Biochemist: The target is a thioesterase domain-containing protein from a marine sediment metagenome, with this sequence: MEIEDYTEVHVRAEDVDFMSIVHFNEYLNYFDFGFVSITSKLNFNVFESVKNGIVFPVKKVEIEYANSAIFGDIIKVHSRLLKIGNTSMTFAHECYRKSDNVLLTKGVMVRLIMDMNTNKLIKITEFFKHLI

The starting binder is a nanobody of 120 residues: QVQLQESGGGLVQAGGSLRLSCAASGSVSSLFLTGWYRQAPGKQRELLASITSGGGTKYADSVKDRFTISRDNAKNTVYLQINSLKPEDTAVYYCNSFVDTGGDDLDDYWGQGTQVTVSS

This is the structural model for those sequences.
Amino acid sequence: MEIEDYTEVHVRAEDVDFMSIVHFNEYLNYFDFGFVSITSKLNFNVFESVKNGIVFPVKKVEIEYANSAIFGDIIKVHSRLLKIGNTSMTFAHECYRKSDNVLLTKGVMVRLIMDMNTNKLIKITEFFKHLI
Amino acid sequence: QVQLQESGGGLVQAGGSLRLSCAASGSVSSLFLTGWYRQAPGKQRELLASITSGGGTKYADSVKDRFTISRDNAKNTVYLQINSLKPEDTAVYYCNSFVDTGGDDLDDYWGQGTQVTVSS
């Protein structure tokens, strides 16, 4: 089973630094948009989960920066589910500039599932038991 | 290999107190989420209290005014202070922890348990 999705993000003026390029940390926000996008393919909604006290903390990020983006660029975020562990799930995210398909950043995010109402970690397979 | 060891149980008179310890050994970076449970004979195991690595705590309503969970990250140890003990608190007390061993995933572990016996 391969799960992936694509979404687009518009670089805003607030995303760039004084050198007019996207500040390095803003790519983490773009990865978050990719995460929100791919959850529709996993049959859940992040917004509804959060309303019910279910959150997805990031445990680990690895990120590589290849090229810069500027204000007004449209970024294609490609997201894939790489791995399901006992208590973690790992997503790959790649950001491309839409105009020329140049790779801007790529990374890996490891996320947990936590019920804030009970302070419990939810095992990944129990959360996604409809996935094999 | 990670192991959890409970200690601090024993026989105590009603109204007394005990401090239970759950110490992790092995390749441990942190105890991400640790819970204290108990199980009396013929009953289901029940969650009493939990603590996250960031210090967030939760308590079962049945014990919230008498029990306090705490941790010492330097010792990879989680404590349960159990006060104003009653005969109905008699049970085997277990810890369960999702232990961060430095990898991407968290594994959960159970200790063998420590007996608490409260005499009237």

How does it sit on the target?

Structural biologist: All structures and binding effects here are computed, and none is measured. Numbering runs sequentially along each chain, without an antibody scheme.

The binder's F32 and L33 in CDR1 and F98 in CDR3 gather around target L121, while CDR2 meets target N119. In CDR3, D100, D104 and D108 form salt bridges with target K59, K60 and K123, respectively. Binder D105 and L106 lie along the target loop from G85 to S88.

Biochemist: What does F to L at position 98 do?

Structural biologist: Predicted affinity decreases. The phenylalanine rests against target T87 and L121, whereas the leucine mutant cannot be placed with confidence. A smaller side chain without a flat ring probably covers that surface less well.

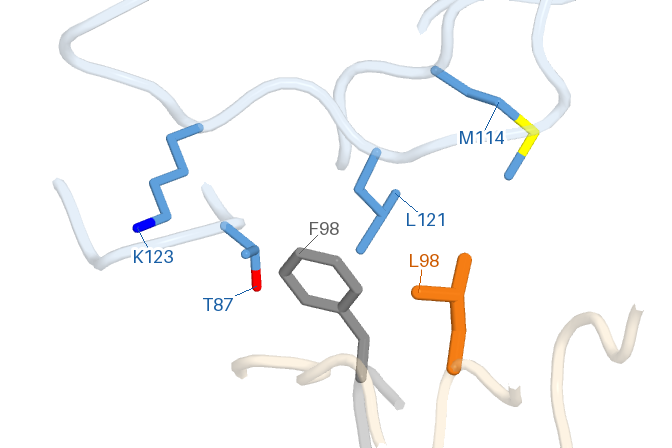
F to L at position 98, with the old side chain gray, the new one orange, and target T87, M114, L121 and K123 blue. Throughout, dashed lines are the polar contacts of just the one model drawn; the text follows the consensus of the predictions, so the two can differ.

Biochemist: And G to W at position 103, in CDR3?

Structural biologist: This mutant underperforms in silico. Both residues make a backbone hydrogen bond to target K59, so the contacts don't explain the drop.

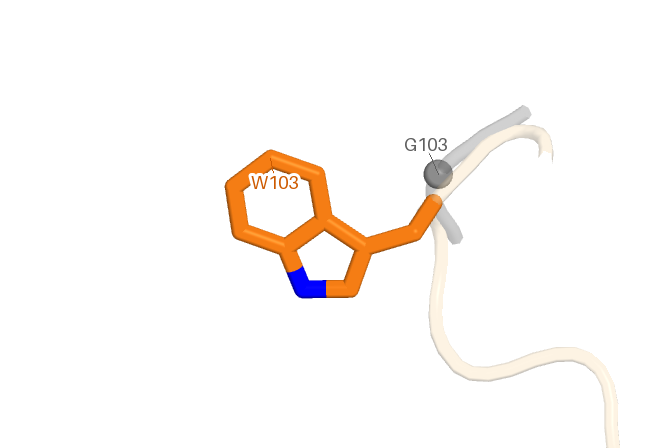
G to W at position 103, with no target residue near enough to draw.

Biochemist: What about L to P at position 106?

Structural biologist: It is far less likely to bind, by the model. Leucine lies against target K59, and its backbone hydrogen-bonds to target N86 and T87. With proline, no reliable pose emerges. Proline lacks an amide hydrogen and restricts the backbone, either of which could upset that pairing.

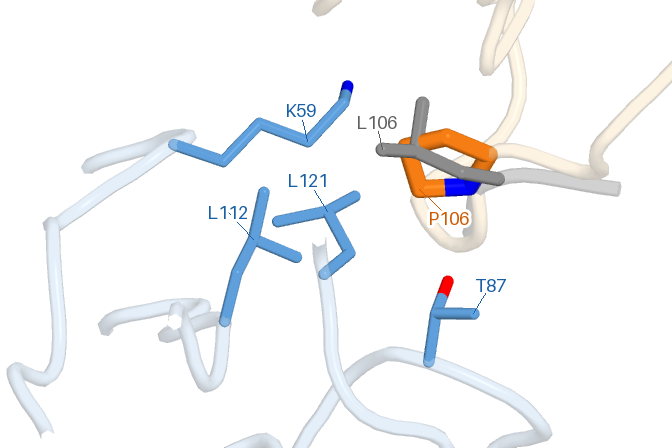
L to P at position 106, beside target K59, T87, L112 and L121.

Biochemist: How does D to N at position 105 fare?

Structural biologist: It lowers predicted affinity. Asparagine keeps the hydrogen bonds to the backbone of target N86, T87 and S88 but loses the one to the T87 side chain. Binder L106 also loses its bond to target N86, although binder D104 gains a salt bridge with target K83. The loop's amides and hydroxyls may prefer a charged acceptor.

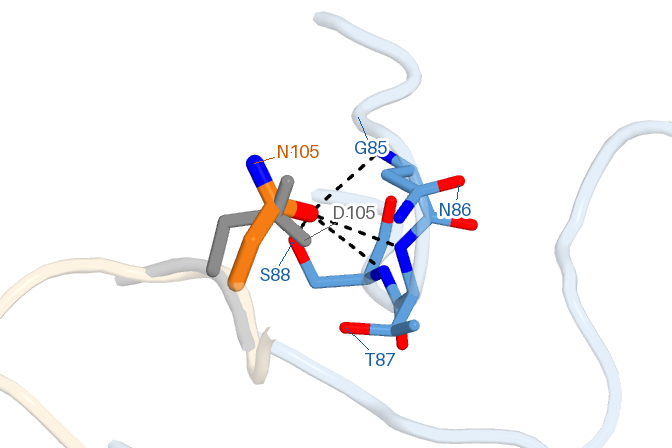
D to N at position 105, with target G85, N86, T87 and S88.

Biochemist: Over in CDR1, what happens with L to R at position 33?

Structural biologist: Predicted affinity is about the same, so leucine stays. Arginine still touches target N119 and K120, trading contact with L121 for a hydrogen bond to the T118 backbone. Binder L47 and F98 pick up contacts with target T118 and K120, respectively. The gains and the loss plausibly cancel.

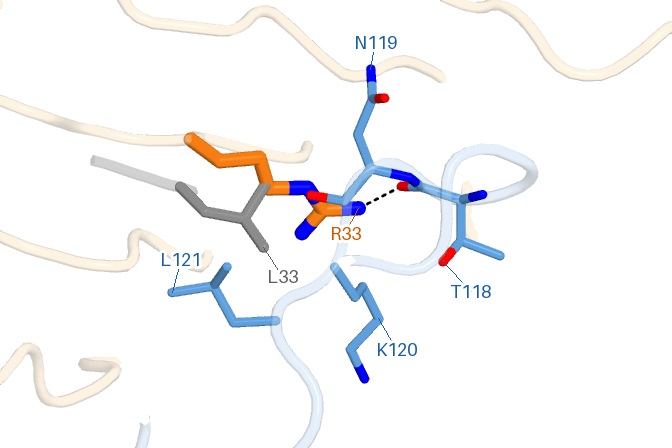
L to R at position 33, near target T118, N119, K120 and L121.

Biochemist: And G to E at position 103?

Structural biologist: The mutant performs much like the starting design in silico and is not kept. The backbone bond to target K59 persists, and the added carboxylate finds no steady partner. Glycine therefore seems replaceable here, though not by every residue.

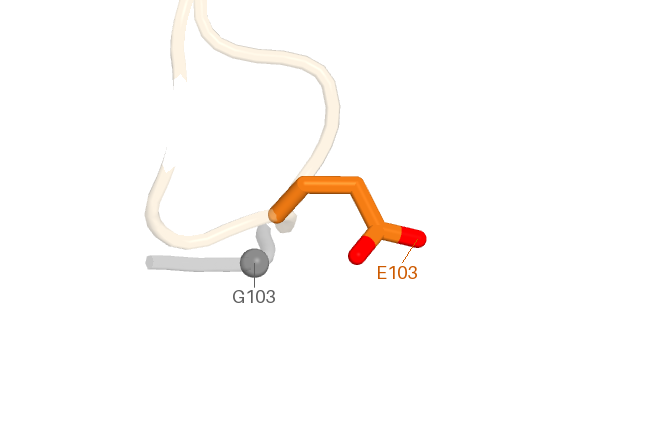
G to E at position 103, with no target residue within drawing range.

Biochemist: What comes of D to L at position 105?

Structural biologist: Predicted affinity decreases sharply, and the binder's placement becomes uncertain. Leucine resembles aspartate in shape, but its side chain cannot hydrogen-bond, which likely leaves the donors of target N86, T87 and S88 unsatisfied.

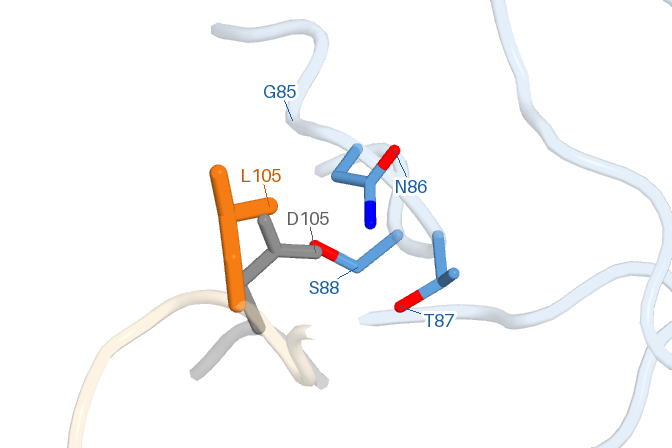
D to L at position 105, laid onto the earlier design's pose beside target G85 to S88.

Biochemist: How about F to R at position 98?

Structural biologist: By the model, this mutant is much less likely to bind. It has no dependable pose to inspect, but I infer that a flexible, charged side chain is a poor replacement for a ring against target T87 and L121, especially with the positive target K123 nearby.

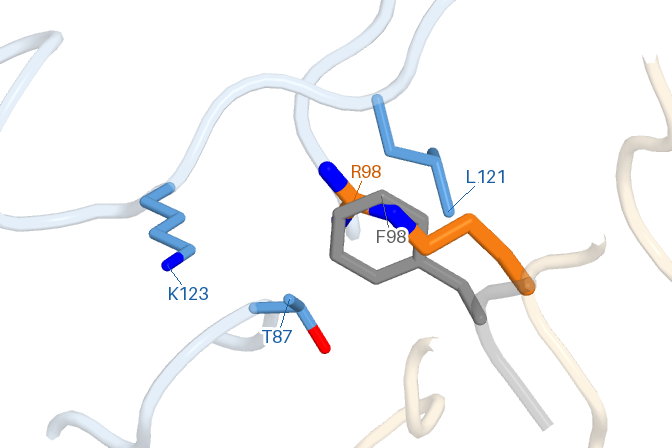
F to R at position 98, with target T87, L121 and K123.

Biochemist: What does D to V at position 108 do?

Structural biologist: It underperforms badly in silico. Valine cannot replace the salt bridge to target K123, and the model no longer settles on a complex. Losing a negative charge near that lysine may be responsible, as may a branched residue's effect on loop shape.

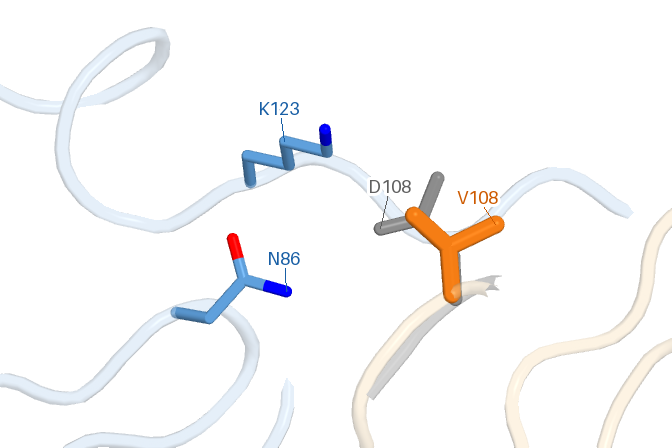
D to V at position 108, overlaid on the earlier design's pose near target N86 and K123.

Biochemist: And D to E at position 105?

Structural biologist: Predicted affinity increases, making this the best design so far. Glutamate keeps a carboxylate on the target loop, bonding to the backbone of N86 and T87 and the side chains of T87 and S88.

Its extra length seems to shift the surrounding interface. Binder D104 gains a salt bridge with target K83 and a backbone bond to target S88, and binder T52 meets target M114. Meanwhile, binder F98 leaves target T87, binder L106 loses its bond to target N86, and binder D108 loses its bridge to target K123. The benefit may come from this overall rearrangement.

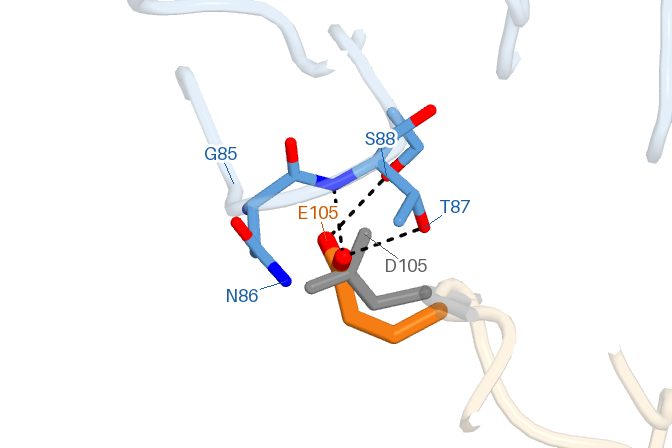
D to E at position 105, against target G85, N86, T87 and S88.

Biochemist: With E105 carried forward, what about D to E at position 104?

Structural biologist: That mutant is less likely to bind, by the model. It keeps the bridge to target K83 and the contact with V110, but loses the K60 bridge and the backbone bond to S88. Binder F32 also parts from target M114. The shorter aspartate apparently fits better between the lysines.

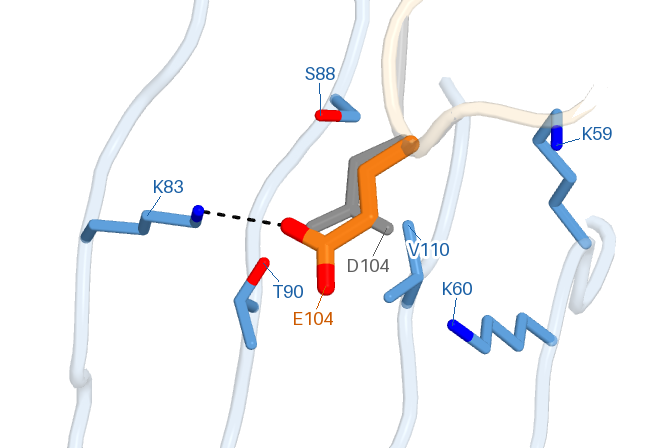
D to E at position 104, among target K59, K60, K83, S88, T90 and V110.

Biochemist: What happens with F to W at position 98?

Structural biologist: It outperforms the best design so far in silico and is carried forward with E105. Where phenylalanine now reaches only target L121, tryptophan spans T87, L121 and K123. Binder L106 also settles against target T87, though binder E105 no longer packs against target N86. The broader ring probably covers the leucine and the neighbouring lysine's hydrocarbon stem more fully.

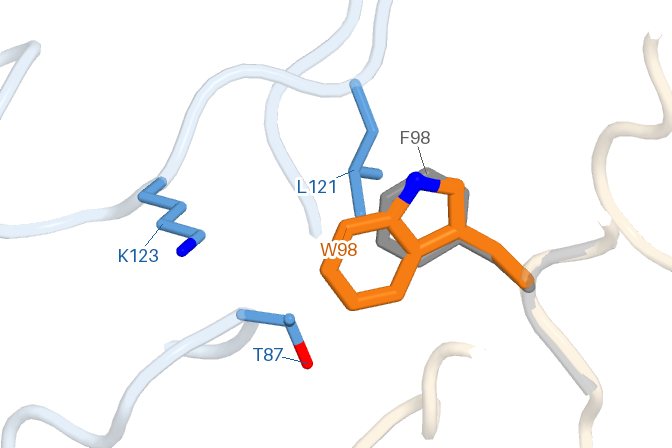
F to W at position 98, beside target T87, L121 and K123.

Biochemist: And D to Y at position 104?

Structural biologist: There is a large decrease in predicted affinity. Tyrosine leans on target K83 and keeps the backbone bond to S88, but the salt bridges to K60 and K83 disappear, as does the V110 contact. Binder L106 loses its packing against target T87 too. A neutral ring seems unable to stand in for the charge.

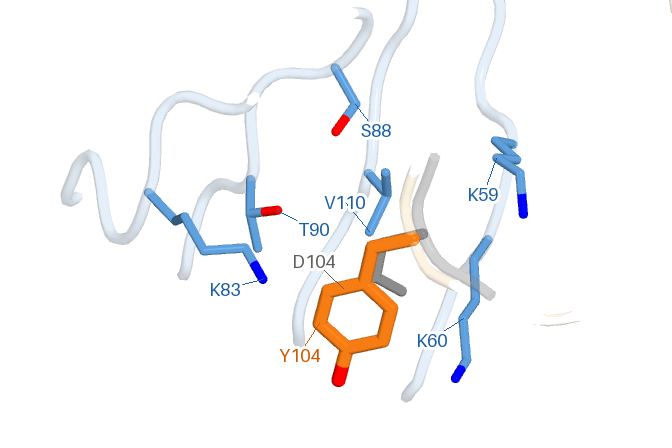
D to Y at position 104, with target residues including K60, K83, S88 and V110.

Biochemist: How does E to S at position 105 fare?

Structural biologist: The model makes it far less likely to bind and offers no trustworthy pose. Serine can hydrogen-bond, but it is neutral and probably too short to engage target N86, T87 and S88 as glutamate does.

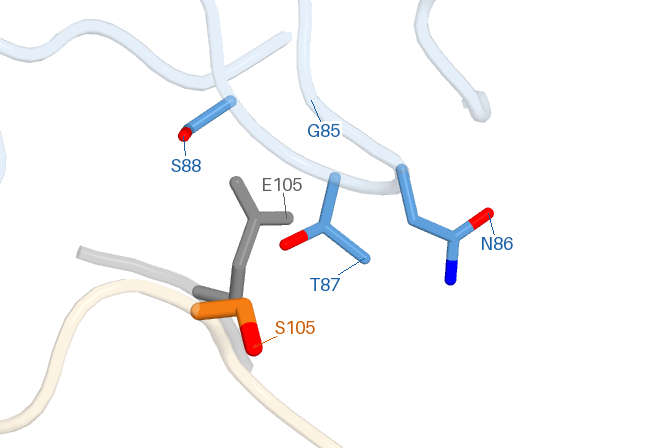
E to S at position 105, placed on the earlier design's pose next to target G85 to S88.

Biochemist: What about D to E at position 108?

Structural biologist: Predicted affinity increases, and E108 joins W98 and E105 in the best design so far. Neither acid holds a lasting contact with the target in this background, so the contacts leave the gain unexplained.

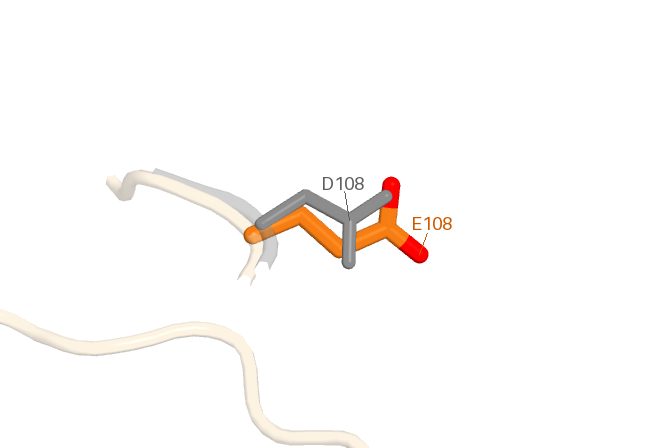
D to E at position 108, with no target residue close enough to show.

Biochemist: In that background, what does W to F at position 98 do?

Structural biologist: It underperforms in silico, so tryptophan stays. Phenylalanine retains target L121 but gives up T87 and K123. Binder E105 regains packing against target N86 while losing a bond to the target S88 backbone. This supports the idea that the larger ring's reach matters.

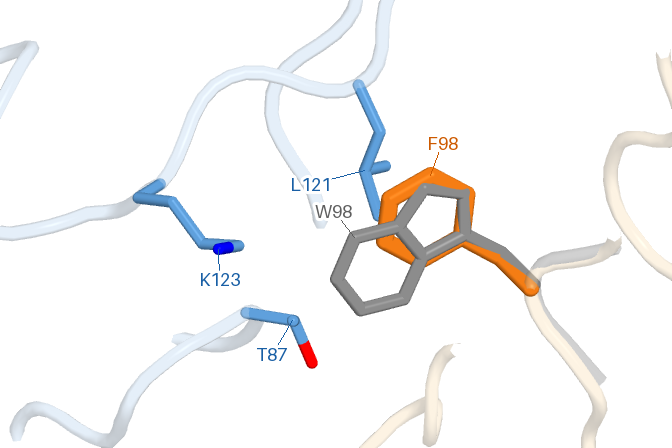
W to F at position 98, near target T87, L121 and K123.

Biochemist: And I to V at position 51, in CDR2?

Structural biologist: Predicted affinity is essentially unchanged, and isoleucine is retained. Either residue only grazes target N119, so trimming the side chain presumably alters little at the interface.

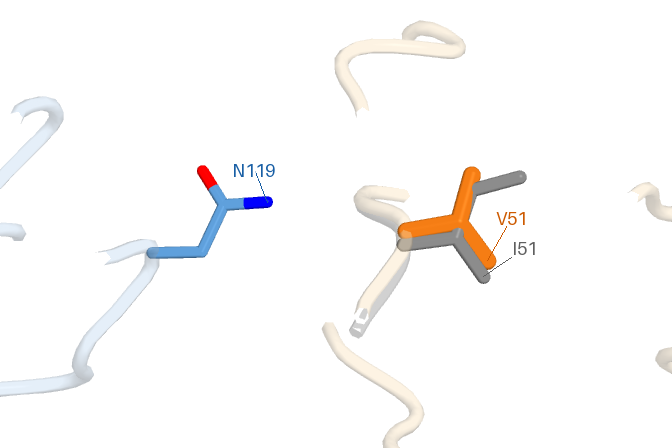
I to V at position 51, with target N119.

Biochemist: What comes of W to L at position 98?

Structural biologist: The mutant underperforms by a wide margin in silico, with no convincing placement on the target. Leucine probably cannot span target T87, L121 and K123, and hydrophobic character alone again looks insufficient.

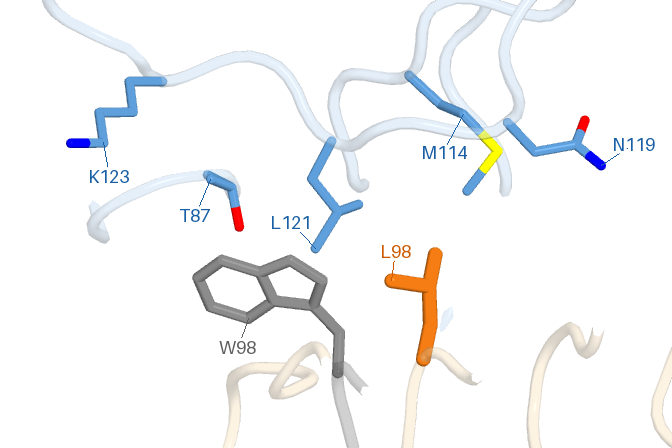
W to L at position 98, among target T87, M114, N119, L121 and K123.

Biochemist: Which design comes out best overall?

Structural biologist: The one combining the substitutions F to W at position 98, D to E at position 105 and D to E at position 108. By the model, it is far more likely to bind than the starting design, and its interface is predicted with confidence.

Its sequence is: QVQLQESGGGLVQAGGSLRLSCAASGSVSSLFLTGWYRQAPGKQRELLASITSGGGTKYADSVKDRFTISRDNAKNTVYLQINSLKPEDTAVYYCNSWVDTGGDELDEYWGQGTQVTVSS

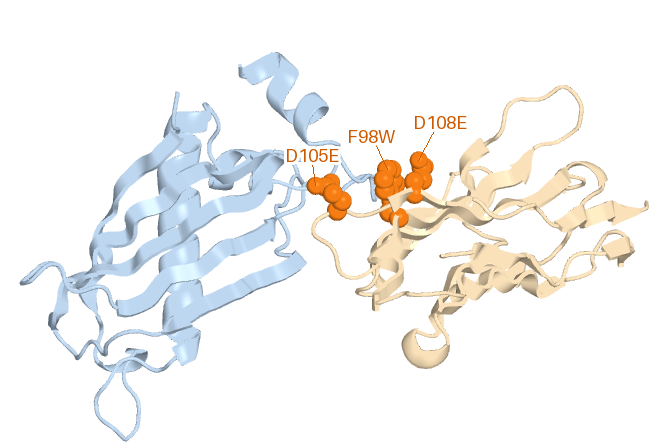
The whole final complex, with the target pale blue, the binder pale orange, and the side chains that differ from the start as orange spheres.

Biochemist: So what does this target want from a binder?

Structural biologist: The predictions favor an acidic CDR3 with a large aromatic residue. At position 105, they favor a carboxylate facing the target's G85 to S88 loop, with glutamate ahead of aspartate. At 104, the shorter aspartate does best, bridging target K60 and K83. At 98, tryptophan beats phenylalanine across target T87, L121 and K123. Glutamate is preferred at 108, for reasons the contacts don't reveal.

Binder L106 lies against target K59, T87, L112 and L121, with its backbone bonded to T87. Binder F32, L33 and CDR2 cover the target stretch from L112 to L121, and binder D100 pairs with target K59, though most of these supporting positions are untested. Arginine at 33, valine at 51 and glutamate at 103 are tolerated without benefit.

The predictions argue against leucine or arginine at 98, tryptophan at 103, glutamate or tyrosine at 104, uncharged residues at 105, proline at 106 and valine at 108. They favor keeping the acids at 104, 105 and 108 and choosing the length of each separately, since the same aspartate-to-glutamate substitution helps at one position and hurts at its neighbour.